# Refining a nanobody against a clostridial DUF5348 protein

The target is a DUF5348 domain-containing protein from Clostridia: MREGRLGYNSSNRRYGILSSDLWIDTGLHCGECLQILMDGKWVQTRMEMDAARNWYLVGTPYRGDLEYIQARI

The starting nanobody, numbered sequentially along its chain, is: EVQLVESGGRLVRTGGSLRLSCAASGRISSGSHVGWFRQAPGKEREVVAAISIRGGRTWHADFVKGRFTISRDNAKNTVYLQMNSLKPEDTAVYYCAAADLRGGGSLRSYWGQGTQVTVSS

Backbone model:
Amino acid sequence: MREGRLGYNSSNRRYGILSSDLWIDTGLHCGECLQILMDGKWVQTRMEMDAARNWYLVGTPYRGDLEYIQARI
Amino acid sequence: EVQLVESGGRLVRTGGSLRLSCAASGRISSGSHVGWFRQAPGKEREVVAAISIRGGRTWHADFVKGRFTISRDNAKNTVYLQMNSLKPEDTAVYYCAAADLRGGGSLRSYWGQGTQVTVSS
């Protein structure tokens, strides 16, 4: 699995994954699955966009401001 | 350590209004998000509304848009859910939850015990 932090990529208006300032994923698409580190465990979630065009992580309160979350794909 | 305590749930009639409160004890980082979730008997828990702490950006699920409003009182470390035009299908236990962004990018989750909202016809 490739691991890093979520980062907003203004080039494509998507959240990708950065590792040491390098894009290991330049932007996840709507419906793509990822894991986030929550409560000491890797938890499966999904990147989605709502009708107001805010990106969110399904099953979490995270809407819009998703940068820096530790993630892997 | 953060503790979340919900209050304000009660029985109301269809068309009524209610305000739920979620008081946080302890420090929530600026990178955190707080949300309201609900769960009716036999149904999956679903997110109702959320607010980012740093930006104050709010989000509302389509099924409550125009009826519910999430807000935050920074001075009281409290998040609210104003619920208007209530319908029987809004009947559920409402939970406050925080996903706190820690150093290193890991998340810590905190959940309240829940508050019952019952909407009668």
């Amino acid at each position: 699995m490739r691991e890093g932090r979520l980062g907003y990529n203004s080039s494509n208006r998507r959240y990708g994954i950065l590792s040491s300032d390098l894009w290991i994923d330049t932007g996840l698409h709507c419906g793509e699955c990822l894991q986030i580190l929550m409560d000491g465990k890797w938890v499966q979630t999904r990147m989605e966009m709502d009708a107001a065009r805010n990106w969110y992580l399904v099953g979490t309160p995270y809407r819009g401001d998703l940068e820096y979350i530790q993630a892997r794909i | 350590e953060v503790q979340l305590v919900e209050s304000g749930g009660r029985l109301v009639r269809t068309g009524g209004s209610l305000r739920l409160s979620c008081a946080a004890s302890g420090r929530i980082s600026s990178g955190s998000h707080v949300g309201w979730f609900r769960q009716a008997p036999g149904k999956e828990r679903e997110v109702v509304a959320a607010i980012s702490i740093r930006g104050g950006r709010t989000w509302h699920a389509d099924f409550v848009k125009g009826r519910f409003t999430i807000s935050r009182d920074n001075a009281k470390n409290t998040v609210y859910l104003q619920m208007n035009s209530l319908k029987p299908e809004d009947t559920a236990v409402y939970y406050c939850a925080a996903a706190d962004l820690r150093g290193g990018g890991s998340l810590r989750s905190y959940w309240g015990q829940g508050t019952q909202v019952t909407v009668s016809s």

Every structure and outcome here is computed, and nothing comes from a binding measurement.

## CDR3 and the surface around target Tyr62

The first step gives the binder serine in place of Gly55, valine in place of Ala99, aspartate in place of Gly104 and isoleucine in place of Leu107. The combination is predicted to boost binding and becomes the incumbent, the design that later mutations build on until another outranks it.

Val99 keeps the packing against target Pro61 and Tyr62, though a backbone hydrogen bond to the latter disappears. Ile107 retains its backbone bonds to target Leu37 and Asp39 and still lies against target Met38 and Tyr62, while trading Ile69 for Ile36. These beta-branched side chains may fit the hydrophobic surface better, but no single mutation can take the credit.

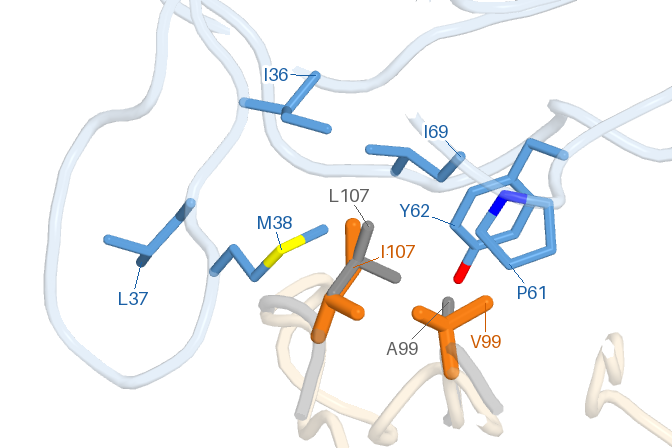
Isoleucine in place of Leu107 and valine in place of Ala99, with old side chains gray, new ones orange and target residues, including Ile36, Met38 and Tyr62, blue. In every panel, a dashed line is a polar contact in that particular model; the text follows the consensus of the predictions, so the two can differ.

With isoleucine in place of Leu101 and asparagine in place of Arg108, the design ranks far worse. Position 101 keeps target Ile69 but exchanges Tyr68 for Tyr62, while either residue at 108 only grazes target Asp39. Side-chain shape at 101 may therefore matter as well as hydrophobicity.

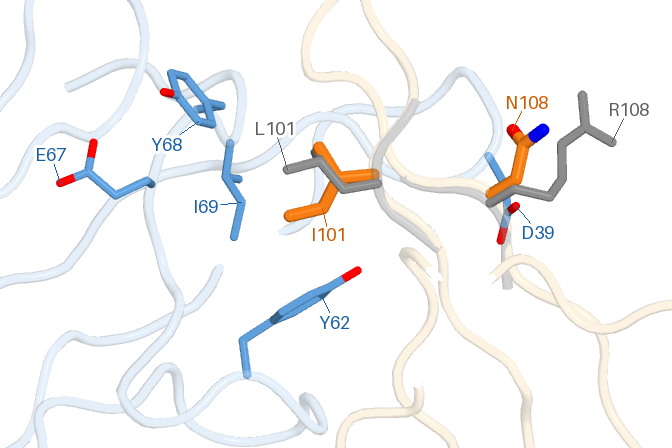
Isoleucine in place of Leu101 and asparagine in place of Arg108, with target Asp39, Tyr62, Tyr68 and Ile69.

Arginine in place of Ser52, with proline in place of Asp104, is predicted to weaken binding greatly. The incumbent's Ser52 hydrogen-bonds to target Asp65, and its Asp104 backbone to target Arg5. The variant cannot be placed reliably, so its contacts are unknown, but arginine may be too long and proline may distort the loop.

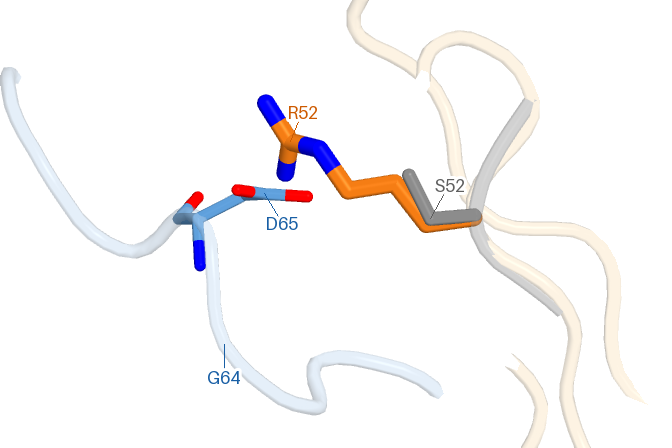
Arginine in place of Ser52, overlaid on the incumbent's pose beside target Gly64 and Asp65.

Next, alanine in place of Val99 and isoleucine in place of Asp104 come out far behind in the prediction, with no dependable model of the complex. Alanine already sat against target Pro61 and Tyr62 in the starting design, so suspicion leans toward the hydrophobic isoleucine near target Arg5.

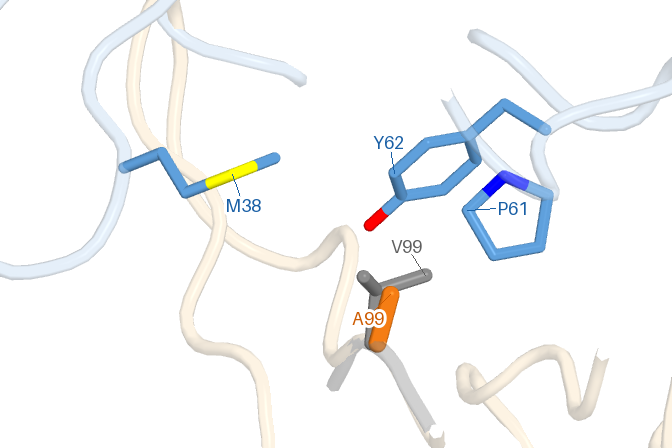
Alanine in place of Val99, overlaid on the incumbent's pose with target Met38, Pro61 and Tyr62.

Phenylalanine in place of Asp100 and aspartate in place of Leu101 are predicted to diminish binding sharply. The variant's position is uncertain. Asp100 hardly meets the target, whereas Leu101 rests on target Tyr68 and Ile69, where burying a charge would probably be costly.

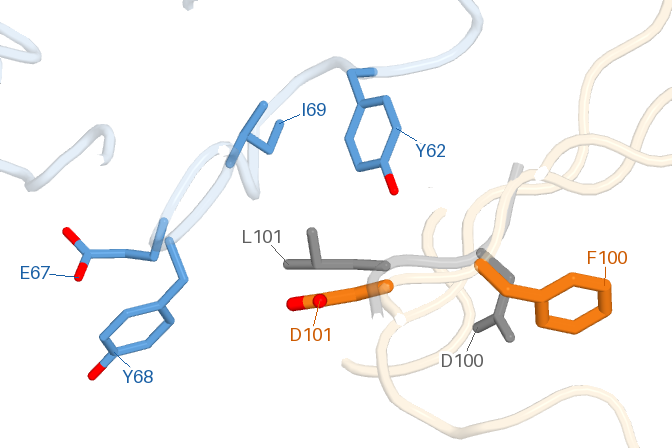
Aspartate in place of Leu101 and phenylalanine in place of Asp100, near target Tyr62, Tyr68 and Ile69.

A step with aspartate in place of Val99 and threonine in place of Ile107 ranks far worse. Both original side chains lean on target Tyr62, and making them polar plausibly undoes that hydrophobic cluster, although no trustworthy structure emerges to show it.

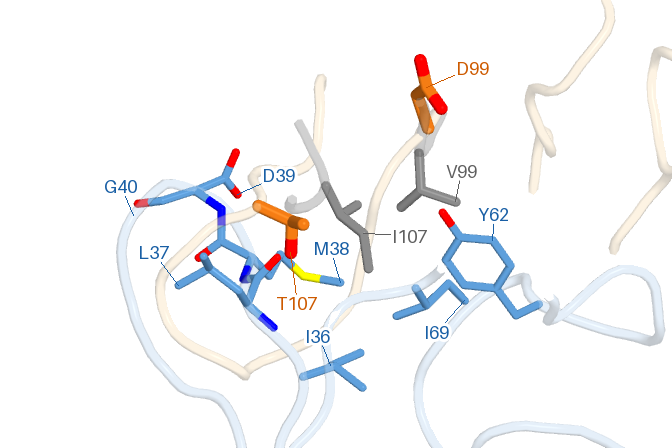
Threonine in place of Ile107 and aspartate in place of Val99, superimposed on the incumbent's pose with target Ile36, Met38 and Tyr62.

Tyrosine in place of Ser52, tryptophan in place of both Val99 and Asp104, and valine in place of Ile107 together come out far behind in the prediction. The binding geometry is unresolved. The added rings may crowd places where compact residues meet target Asp65, Pro61 and Arg5.

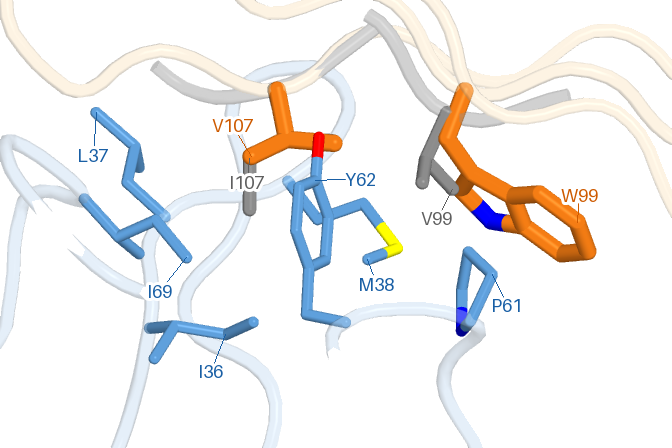
Valine in place of Ile107 and tryptophan in place of Val99, with target Ile36, Met38, Pro61 and Tyr62.

## The loop edges and target Arg5 and Gln70

Phenylalanine in place of Gly31, methionine in place of Ile53 and alanine in place of Gly103 are predicted to strengthen binding, and all pass into the incumbent. Positions 31 and 53 have no persistent target contact before or after, and 103 keeps its backbone bond to target Arg5.

Elsewhere, binder Ser32 gains a hydrogen bond to target Tyr62, and binder Phe37 settles against target Gly59 and Thr60, while packing against target Asn54 and Tyr68 is lost. The benefit may be indirect, perhaps because loops with fewer glycines are less flexible.

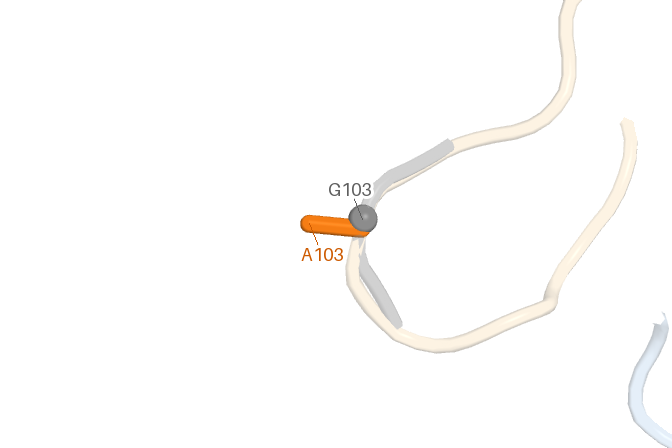
Alanine in place of Gly103, with no target residue near enough to draw.

Tyrosine in place of Gly105, paired with asparagine in place of Arg108, ranks far worse and yields no reliable complex. Gly105 bonds backbone to backbone with target Gln70, which may require a conformation that glycine adopts easily. However, Asn108 also appeared in an earlier losing step and could share the blame.

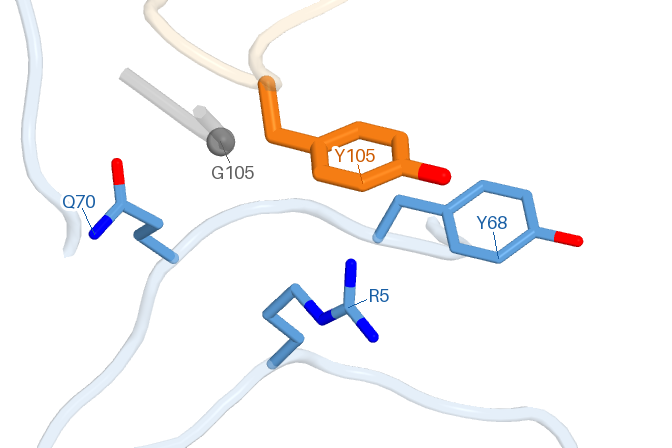
Tyrosine in place of Gly105, beside target Arg5, Tyr68 and Gln70.

## CDR2 and CDR3 around target Pro61 and Asp65

Threonine in place of Ser32, arginine in place of Ala50, histidine in place of Leu101 and tyrosine in place of Ser106 are predicted to weaken binding severely. The original residues touch target Tyr62, Pro61, Ile69 and Leu37, respectively. With so much altered and no credible placement, the cause cannot be pinned down.

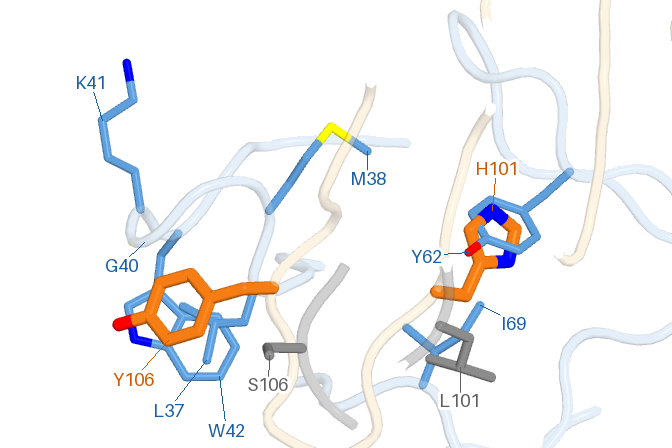
Histidine in place of Leu101 and tyrosine in place of Ser106, laid over the incumbent's pose with target Leu37, Trp42 and Ile69.

Arginine in place of Ser55, tyrosine in place of Arg57 and leucine in place of Ile107 come out behind in the prediction. Arg55 turns a hydrogen bond with target Asp65 into a salt bridge with added packing. However, Tyr57 drops the bond to target Asn54, Leu107 loses target Ile36, and contacts with target Gly59 and Asp50 also go. These losses apparently outweigh the new charge pair.

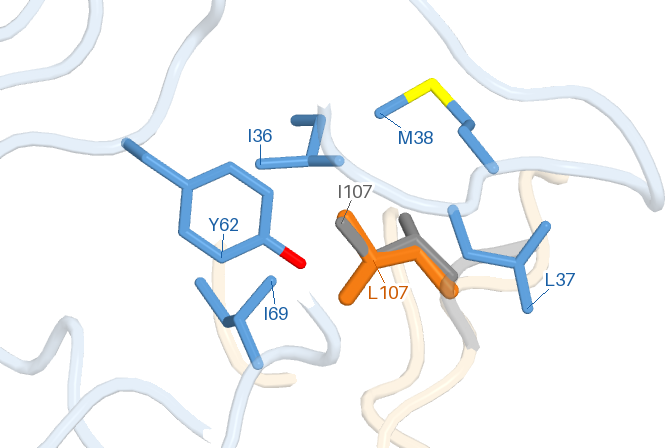
Leucine in place of Ile107, among target Ile36, Met38, Tyr62 and Ile69.

With histidine in place of Ala50 and threonine in place of Leu101, the design ranks far worse, and its orientation is in doubt. Histidine may not fit where alanine's methyl group meets target Pro61, and threonine offers target Ile69 less hydrophobic surface.

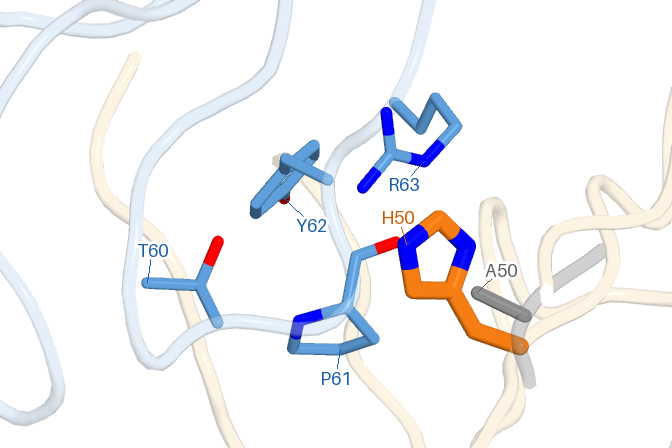
Histidine in place of Ala50, with target Thr60, Pro61, Tyr62 and Arg63.

Methionine in place of Ser55, isoleucine in place of Val99, glycine in place of Asp104 and phenylalanine in place of Ile107 are predicted to diminish binding greatly. The new contacts cannot be read with confidence. Methionine lacks the hydroxyl that serine offers target Asp65, and larger side chains at 99 and 107 may overfill the space around target Tyr62.

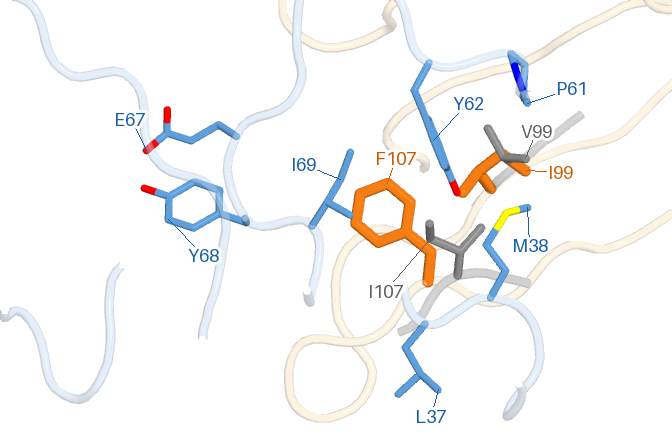
Phenylalanine in place of Ile107 and isoleucine in place of Val99, near target Met38, Pro61, Tyr62 and Ile69.

Leucine in place of Ala50, tyrosine in place of Arg54, leucine in place of Gly105 and arginine in place of Ser106 rank far worse, without a settled binding mode. Small residues facing target Pro61, Gln70 and Leu37 all grow, so crowding is a reasonable guess.

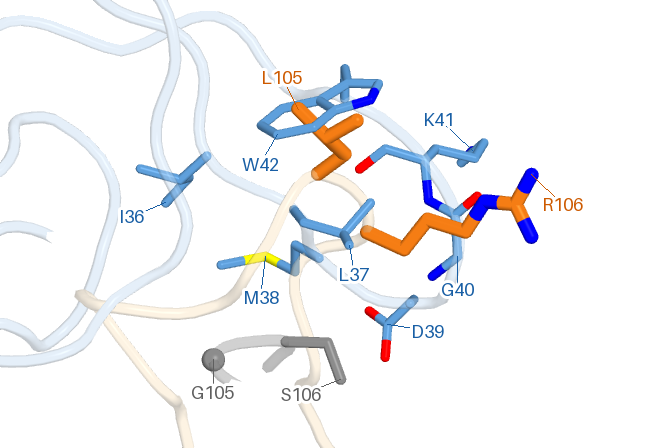
Leucine in place of Gly105 and arginine in place of Ser106, overlaid on the incumbent's pose with target Leu37, Asp39 and Trp42.

## CDR3 beside target Tyr68 and Ile69

Glutamate in place of Asp100 and lysine in place of Arg102 come out ahead in the prediction and join the incumbent. Both preserve charge, and neither position holds a lasting target contact before or after. Between them, Leu101 regains target Tyr68, which suggests a subtle adjustment of the loop.

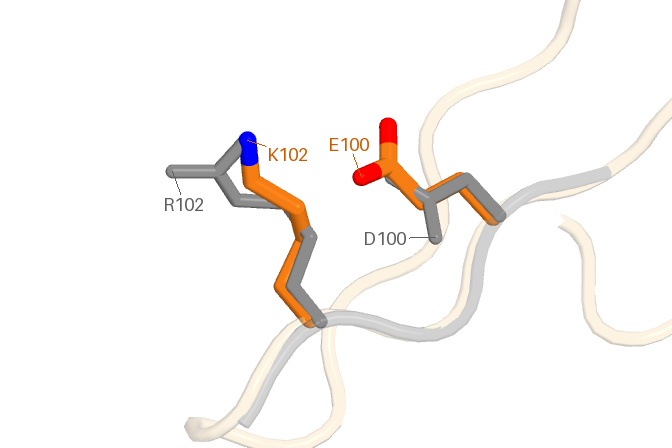
Glutamate in place of Asp100 and lysine in place of Arg102, with no target residue close enough to show.

Valine in place of Ser32, aspartate in place of Leu101 and glycine in place of Asp104 are predicted to weaken binding drastically. No convincing complex results. Valine lacks the hydroxyl that serine offers target Tyr62, and aspartate probably suits target Tyr68 and Ile69 poorly.

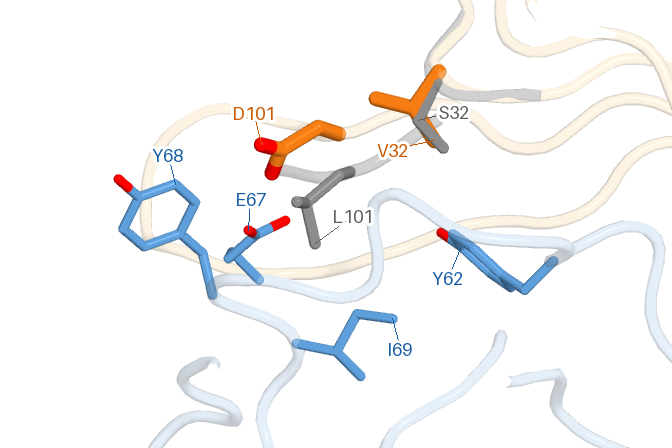
Aspartate in place of Leu101 and valine in place of Ser32, superimposed on the incumbent's pose with target Tyr62, Tyr68 and Ile69.

## The interface as a whole

The best design ranks far better than the start and has a confidently predicted interface. It carries Phe31, Met53, Ser55, Val99, Glu100, Lys102, Ala103, Asp104 and Ile107.

Its sequence is: EVQLVESGGRLVRTGGSLRLSCAASGRISSFSHVGWFRQAPGKEREVVAAISMRSGRTWHADFVKGRFTISRDNAKNTVYLQMNSLKPEDTAVYYCAAVELKADGSIRSYWGQGTQVTVSS

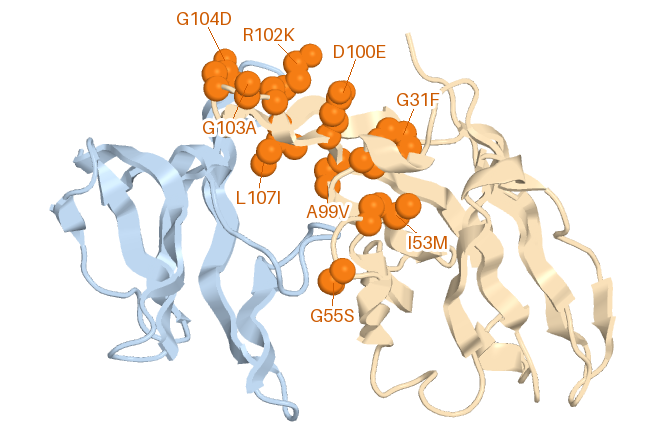
The final complex, with the target pale blue, the binder pale orange and side chains that differ from the start as orange spheres.

The predictions favor medium-sized aliphatic side chains at the heart of the interface: binder Val99 against target Pro61 and Tyr62, binder Leu101 against target Tyr68 and Ile69, and binder Ile107 against target Ile36, Met38, Tyr62 and Ile69. The binder's His33, Phe37 and Trp59 add ring packing along target Thr60 to Arg63.

Around that core they favor polar partners. Binder Ser52, Arg54 and Ser55 engage target Asp65, while binder Ser32 and Ser109 bond to target Tyr62 and Asp39, respectively. The CDR3 backbone bonds to target Arg5, Leu37, Asp39 and Gln70, which may be why residues that merely shape the loop matter.

The predictions argue against bulk at binder Ala50, Ser52, Gly105 and Ser106, against polar or larger residues at 99 and 107, and against replacing Leu101 or Asp104. Because every step combines mutations, each of these preferences remains an inference.